Student: The target is peptide deformylase from a Marinimicrobia bacterium: MVRSIITYGDPILRKKTKQVTDFSHLEDLYQDMFDTMYEEEGIGLAANQIGIDLNLMVIDISHTEEFTEPMVIANAYITDSRGEDVMEEGCLSLPEIRIDVIRPEEIVLKYQDETGKQFENGYDGFMARVLQHEIDHLNGVMMIDYLSPLQIKQYKNQLQDLSNNQKAVAQNQFSRGIIL

The starting design is a 94-residue minibinder: SLEMQFRRLRMLIFDVAIQIMQEAHAEGKPEGETEEELGERIERFRQRARAAKTFEQLLAIAKQLEKEYGPHPLVDRLIKLAKELIEAKKKADQ

Backbone model:
């Protein structure tokens, strides 16, 4: 089932989400997260972006040659990072805003899958970028938090409009690059 | 479900098409295309993809990409996936 995207201004986007401890009842939720992500034409979605206070995300970058399977990721935690990379990011919770974000190029991630099985893997490139964006959401961090005070002033009115109109639906959010 | 797979295939077709159109633009194709014109071309494609209501219509869109831009490994994967989903829907309807 497609759910509504929560936009900038809602407190749930600023909350550190609860750890997943019961893996036996996730299927309806992550299926709705995939449905919502695909309908909104995103490649990643955090559970708090649909109003759910759980450390759970979904990713599908199957449009790349390297990655062919959707992923369900719970309780993800970065244990190491190195390098720097700059990519333009968009966000389903920040409609029509696109910014260049500096992030580590490589990460080491501990996480659990939808069954609770534990993994520790290194990621780089585009996958590392998507993972970091979604992990930030689950920790109450948004991509605009990386802007300088001068840069954020460029978006002041747009962000205030989103905050005042929290029911606003993302429209022309697509041009190119990452939409998370 | 087949509804989720339809949304997924539509999104994948769109994302692959954008990548192809951005690559062509970076190579100067079409000649003299501005960033605004690229965005309009992408948006027209998006609207066509969202107008599709069947897997067969999505397959036709993927085949049109191959016709317009030539062979591409990601487009080949989309065509294969579309054909598999068409067969899966036929079995579900029986």
């Amino acid at each position: 089932m497609v759910r509504s995207i929560i936009t900038y201004g809602d407190p749930i986007l600023r909350k550190k989400t609860k750890q997943v401890t019961d893996f036996s009842h996730l299927e309806d939720l992550y299926q709705d997260m995939f449905d919502t992500m695909y309908e909104e034409e995103g490649i990643g979605l955090a559970a708090n972006q649909i109003g759910i206070d759980l450390n759970l995300m979904v990713i599908d970058i199957s449009h790349t040659e390297e990655f062919t399977e959707p992923m369900v990721i719970a309780n993800a935690y970065i244990t190491d990072s190195r390098g720097e990379d700059v990519m333009e990011e968009g966000c389903l919770s920040l409609p029509e805003i696109r910014i260049d974000v500096i992030r580590p190029e490589e990460i080491v991630l501990k996480y659990q899958d939808e069954t609770g099985k534990q993994f520790e893997n290194g990621y780089d490139g585009f996958m590392a970028r998507v993972l970091q964006h979604e992990i930030d959401h689950l920790n109450g961090v948004m991509m605009i938090d990386y802007l300088s005070p001068l840069q954020i002033k460029q978006y002041k009115n747009q962000l205030q409009d989103l905050s005042n109109n929290q029911k606003a639906v993302a429209q022309n959010q697509f041009s190119r690059g990452i939409i998370l | 479900s087949l509804e989720m797979q339809f949304r997924r295939l539509r999104m994948l077709i769109f994302d692959v098409a954008i990548q192809i159109m951005q690559e062509a633009h970076a190579e100067g194709k079409p000649e003299g295309e501005t960033e605004e014109e690229l965005g309009e071309r992408i948006e027209r494609f998006r609207q066509r993809a969202r107008a599709a209501k069947t897997f067969e219509q999505l397959l036709a869109i993927a085949k049109q990409l191959e016709k317009e831009y030539g062979p591409h490994p990601l487009v080949d994967r989309l065509i294969k996936l579309a054909k598999e989903l068409i067969e899966a829907k036929k079995k579900a309807d029986q």

Where do they meet?

Tutor: The binder's first helix lies against the target's helical Asp35, Tyr38 and Glu39, and against loops carrying Glu41 and Asp60 through Glu65. Its second and fourth helices add contacts. All structures and outcomes here are computed, and none is supported by measurement.

Student: The first step is Arg8Gln/Gln22Asp, in helix 1. Arg8 touches target Tyr38, forms a salt bridge with Asp60 and hydrogen-bonds to Ser62, while Gln22 grazes target Arg176 and Gly177. What happens?

Tutor: The pair is predicted to weaken binding greatly, and the variant cannot be placed reliably. Losing the salt bridge is a plausible cause, though the substitutions aren't separated.

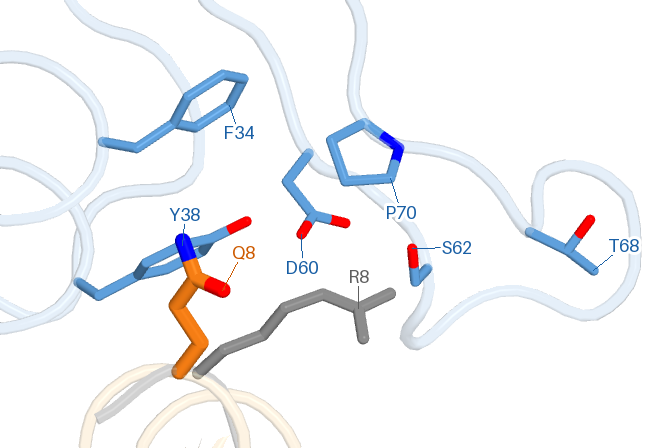
Arg8Gln laid onto the earlier pose, with the old side chain gray, the new one orange and target residues, including Tyr38, Asp60 and Ser62, blue. The close-ups each come from a single predicted structure, whose polar contacts are dashed; the description keeps to bonds found in a majority of the models.

Student: What about Phe14Met? That helix 1 ring rests against target Glu41.

Tutor: It is predicted to be neutral and isn't kept. Methionine covers Glu41 too, which may suffice, although binder Arg50 loses its bonds to target Glu39.

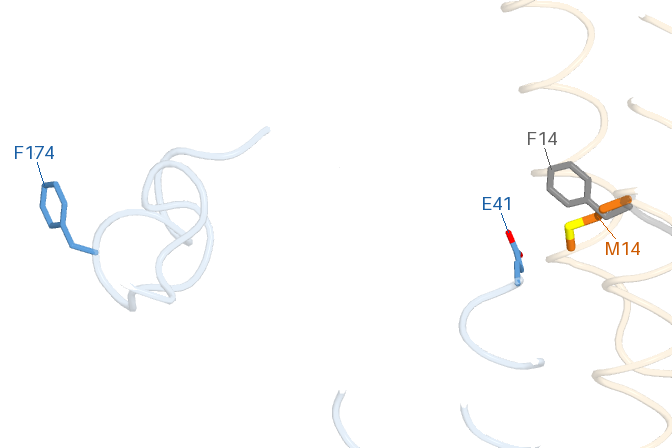
Phe14Met beside target Glu41 and Phe174.

Student: Arg7, on the same helix, forms salt bridges with target Asp35 and Glu39 and leans on Tyr38. How does Arg7Met fare?

Tutor: The variant is expected to be a much weaker binder, with no dependable bound arrangement. Methionine is long but uncharged, so it presumably leaves that acidic patch short of a partner.

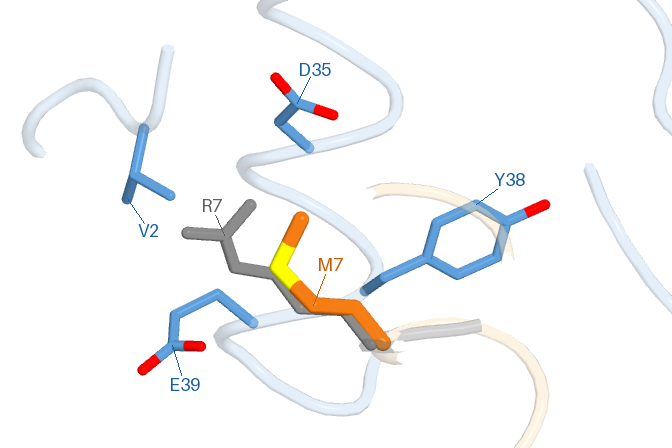
Arg7Met with target Val2, Asp35, Tyr38 and Glu39.

Student: And Met4Asn? Met4, early in helix 1, lies against target Gln31, Asp35 and Tyr38.

Tutor: This is predicted to be strongly deleterious. Asparagine hydrogen-bonds to Asp35 but gives up the packing, suggesting that a short polar group cannot replace methionine's long nonpolar chain.

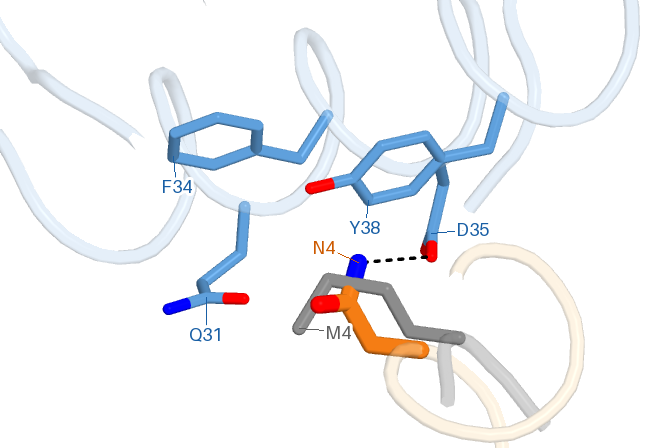
Met4Asn with target Gln31, Phe34, Asp35 and Tyr38.

Student: Met4Leu/Arg77Gln changes that methionine along with Arg77, which reaches from helix 4 to hydrogen-bond with the backbone of target Thr64. What follows?

Tutor: Together they are predicted to impair binding severely. Leu4 touches target Phe34, Asp35 and Tyr38 but not Gln31, and Gln77 trades the hydrogen bond for contact with target Phe67. Leucine's branched shape, the missing bond or both could be responsible.

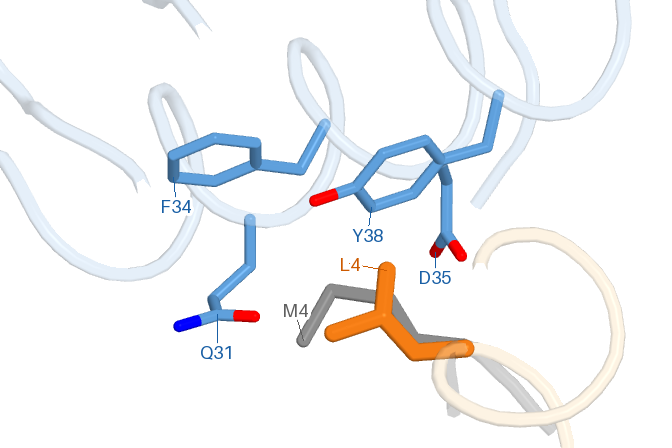
Met4Leu with target Gln31, Phe34, Asp35 and Tyr38.

Student: Arg8Gln/Asp15Glu replaces the partner of target Asp60 and lengthens Asp15, which sits in helix 1 against target His63. What is the result?

Tutor: This step is predicted to be highly deleterious, and no trustworthy placement emerges. Both variants carrying Gln8 behave this way, which points toward the loss of arginine's charge and reach, though Glu15 may contribute.

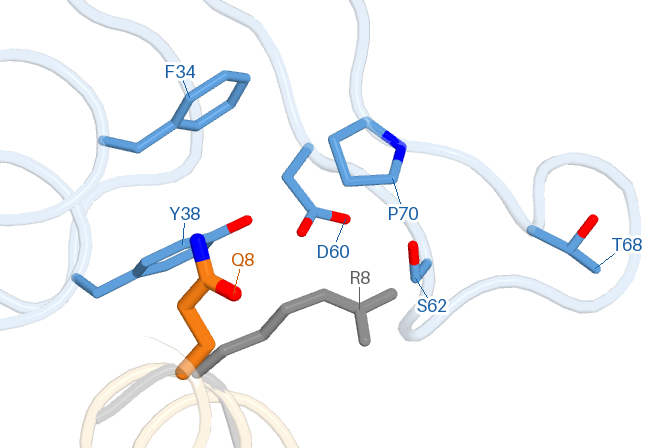
Arg8Gln laid onto the earlier pose, near target Tyr38, Asp60, Ser62 and Thr68.

Student: Next is Ile18Arg/Leu81Met. Ile18 in helix 1 only brushes target Ser175 and Arg176, and Leu81 in helix 4 has no lasting target contact. How does it do?

Tutor: This step is predicted to improve binding, and it becomes the working design. Arg18 settles against target Gly177, while Met81 still makes no steady contact. Binder Arg8 gains a hydrogen bond to the backbone of target Thr68, and Arg7 loses contact with target Tyr38. Arginine's reach may help, but neither substitution is tested alone.

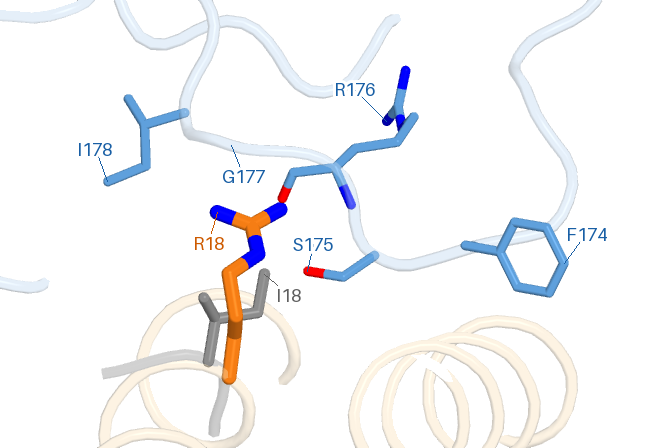
Ile18Arg with target Ser175, Arg176 and Gly177.

Student: Leu74, in helix 4, lies along target His63, Thr64 and Glu65. What does Leu74Tyr do?

Tutor: It is predicted to weaken binding sharply relative to the working design. Tyrosine still meets His63 and Thr64 but not Glu65. Nearby, binder Asp15 swaps its packing against His63 for a hydrogen bond, Leu12 leaves target Ser62, and Arg8 loses its bond to target Thr68. The larger ring probably disturbs how this loop sits against the binder.

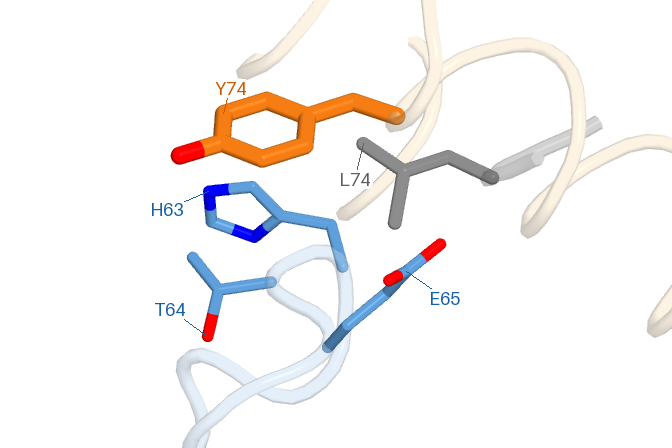
Leu74Tyr with target His63, Thr64 and Glu65.

Student: And Arg18Trp/Arg77Thr? Arg18 touches target Gly177, and Arg77 now hydrogen-bonds to the backbone of target Ser62 and Thr64.

Tutor: That variant is expected to be a far weaker binder. Trp18 lies against target Arg176 and Gly177, but Thr77 keeps no stable contact, and the bond from binder Arg8 to target Thr68 is among the other losses. Threonine seems too short to reach the loop. Both steps replacing Arg77 fare badly, hinting that its backbone bonds matter, though each includes a second substitution.

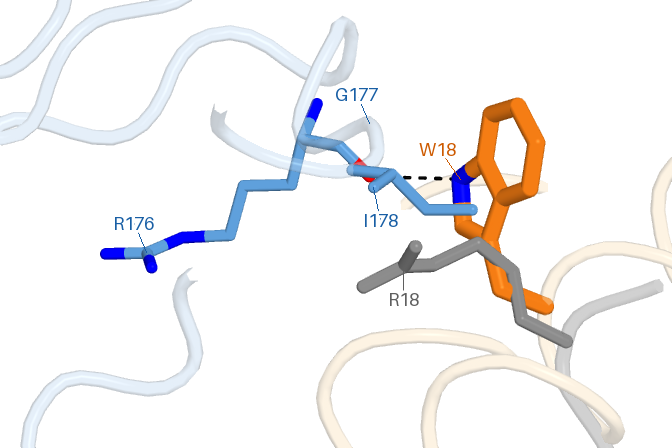
Arg18Trp with target Arg176, Gly177 and Ile178.

Student: What about Arg8His? Here Arg8 touches target Tyr38 and Pro70, pairs with Asp60, and hydrogen-bonds to Ser62 and the Thr68 backbone.

Tutor: The substitution is predicted to impair binding greatly. Histidine retains Tyr38 and hydrogen-bonds to Asp60 and Ser62, but the salt bridge and Thr68 bond are gone. Binder Leu12, Val16 and Leu74 also lose contacts with target Ser62 or His63. A shorter, mostly uncharged side chain apparently cannot hold this loop as arginine does, which fits the glutamine variants too.

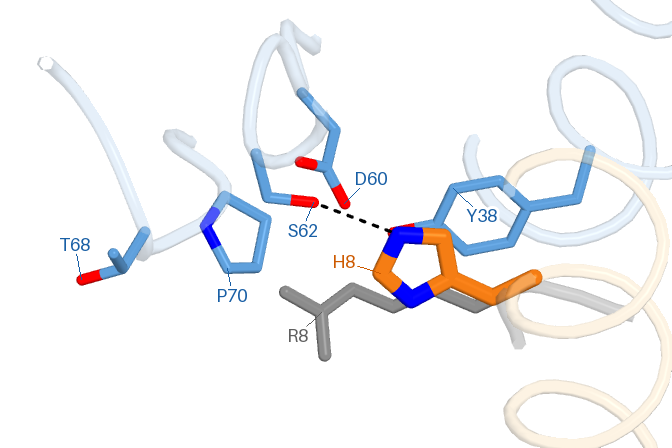
Arg8His with target Tyr38, Asp60, Ser62, Thr68 and Pro70.

Student: Asp15Leu changes the helix 1 residue resting against target His63. What happens there?

Tutor: It is predicted to strengthen binding and joins the working design. Leucine also rests against His63, and binder Arg18 gains a hydrogen bond to the backbone of target Gly177. A nonpolar side chain likely suits the histidine ring better, and removing a negative charge may help beside such an acidic surface.

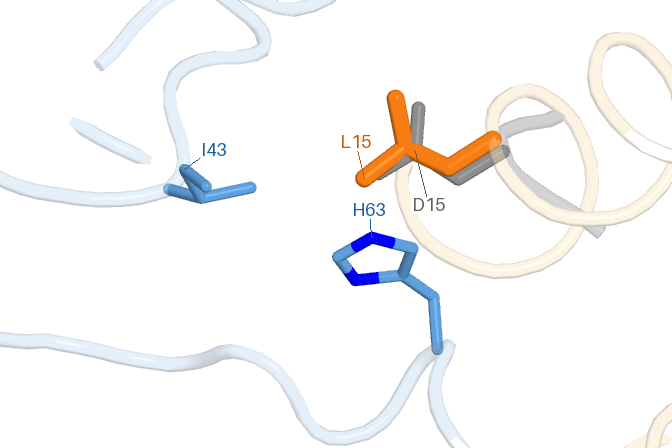
Asp15Leu with target Ile43 and His63.

Student: Arg7 now touches target Val2, Tyr38 and Glu39, keeping its salt bridges to Asp35 and Glu39. How does Arg7Gln compare?

Tutor: It is predicted to be deleterious. Glutamine only skims Tyr38 and Glu39, while binder Met4 loses contact with target Asp35 and binder Glu43 loses a hydrogen bond to target Ser175. As with methionine here, the missing positive charge is the likely explanation.

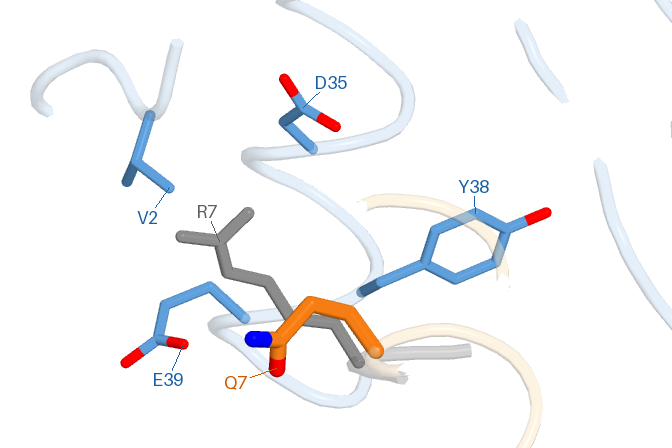
Arg7Gln with target Val2, Asp35, Tyr38 and Glu39.

Student: In helix 2, Ile42 sits against target Ser175. What comes of Ile42Val?

Tutor: This one is predicted to be neutral, so the working design keeps isoleucine. The smaller valine hardly reaches Ser175, and binder Glu43 loses its bond to that serine, suggesting that these contacts contribute little.

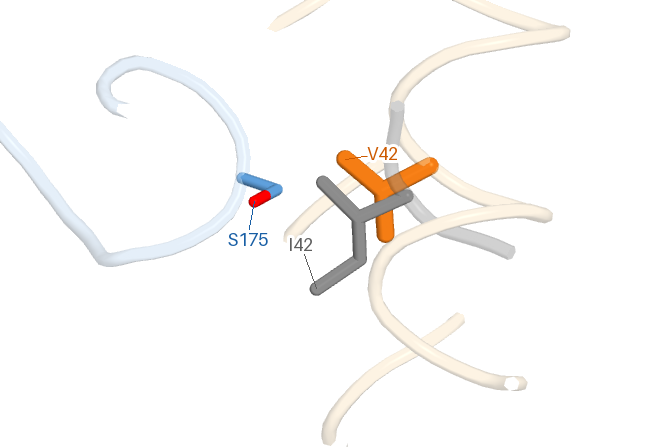
Ile42Val beside target Ser175.

Student: Arg10Lys/Ile42Pro alters the same isoleucine and Arg10, which forms a salt bridge from helix 1 to target Glu39. What is the outcome?

Tutor: The combination is predicted to weaken binding. Neither new residue holds a steady target contact. Binder Phe14 and Arg18 lose their packing against target Glu41 and Gly177, respectively, and binder Glu23 comes close to the like-charged target Glu65. Lysine may lack arginine's reach, and proline may distort helix 2, but their effects can't be told apart.

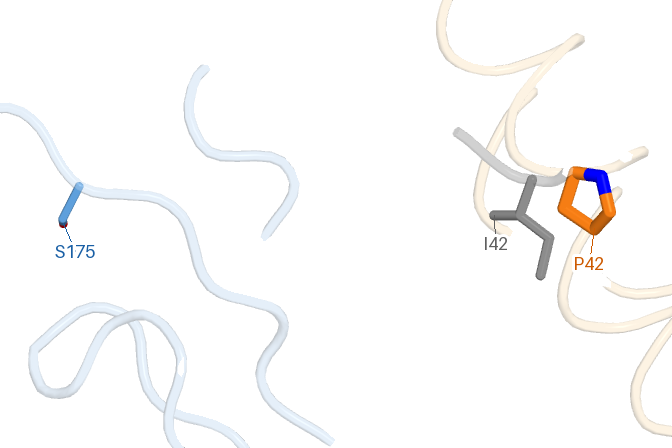
Ile42Pro beside target Ser175.

Student: And Arg7Phe/Phe14Arg? Arg7 pairs with target Asp35 and Glu39, while Phe14 covers target Glu41.

Tutor: The exchange is expected to give a much weaker binder. Phe7 touches only target Tyr38. Arg14 lies against Glu41, adding a salt bridge and a hydrogen bond to its backbone, yet that seemingly cannot make up for the salt bridges lost at position 7. This reading agrees with both single substitutions of Arg7.

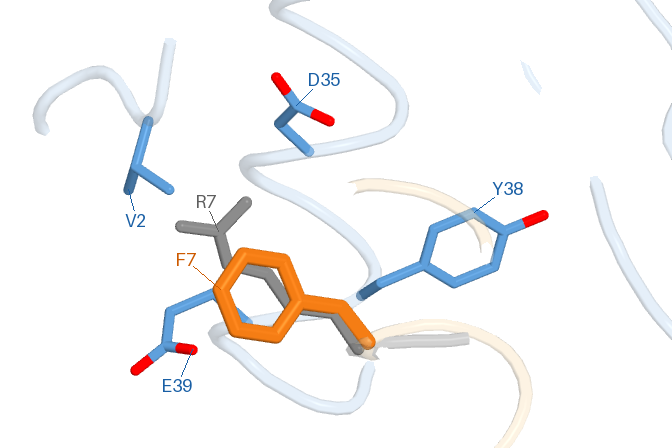
Arg7Phe with target Val2, Asp35, Tyr38 and Glu39.

Student: Which design comes out best overall?

Tutor: The one carrying Asp15Leu/Ile18Arg/Leu81Met. It is expected to be a far stronger binder than the starting design, and its interface is predicted with confidence. Its sequence is: SLEMQFRRLRMLIFLVARQIMQEAHAEGKPEGETEEELGERIERFRQRARAAKTFEQLLAIAKQLEKEYGPHPLVDRLIKMAKELIEAKKKADQ

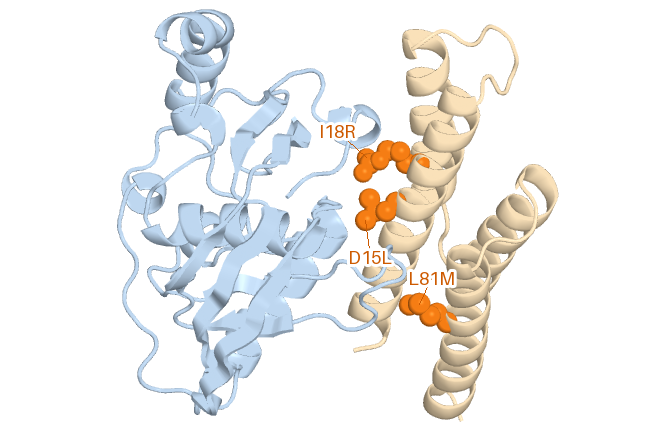
The whole final complex, with the target pale blue, the binder pale orange and the side chains of Asp15Leu/Ile18Arg/Leu81Met as orange spheres.

Student: So what does this target want from a binder?

Tutor: The predictions favor a helix that brings arginines to specific acidic residues. Binder Arg7 pairs with target Asp35 and Glu39, and binder Arg8 with target Asp60 and its loop. Binder Arg10, Arg46 and Arg50 add salt bridges around target Glu39 and Glu41, and binder Arg77 holds the backbone of target Ser62, Thr64 and Glu65, though none of these four is tested alone.

Among those charges, the predictions favor nonpolar side chains of the right size: Met4 against target Tyr38, and Leu15 and Leu74 against target His63. Binder Arg18, near target Gly177, is favored in company with Met81. Binder position 14 tolerates methionine, and position 42 valine.

They disfavor removing the arginine at 7 or 8, a short polar residue at 4 and a bulky ring at 74. On evidence from paired substitutions only, they also caution against shortening Arg77, and against leucine at 4, lysine at 10, tryptophan at 18 and proline at 42.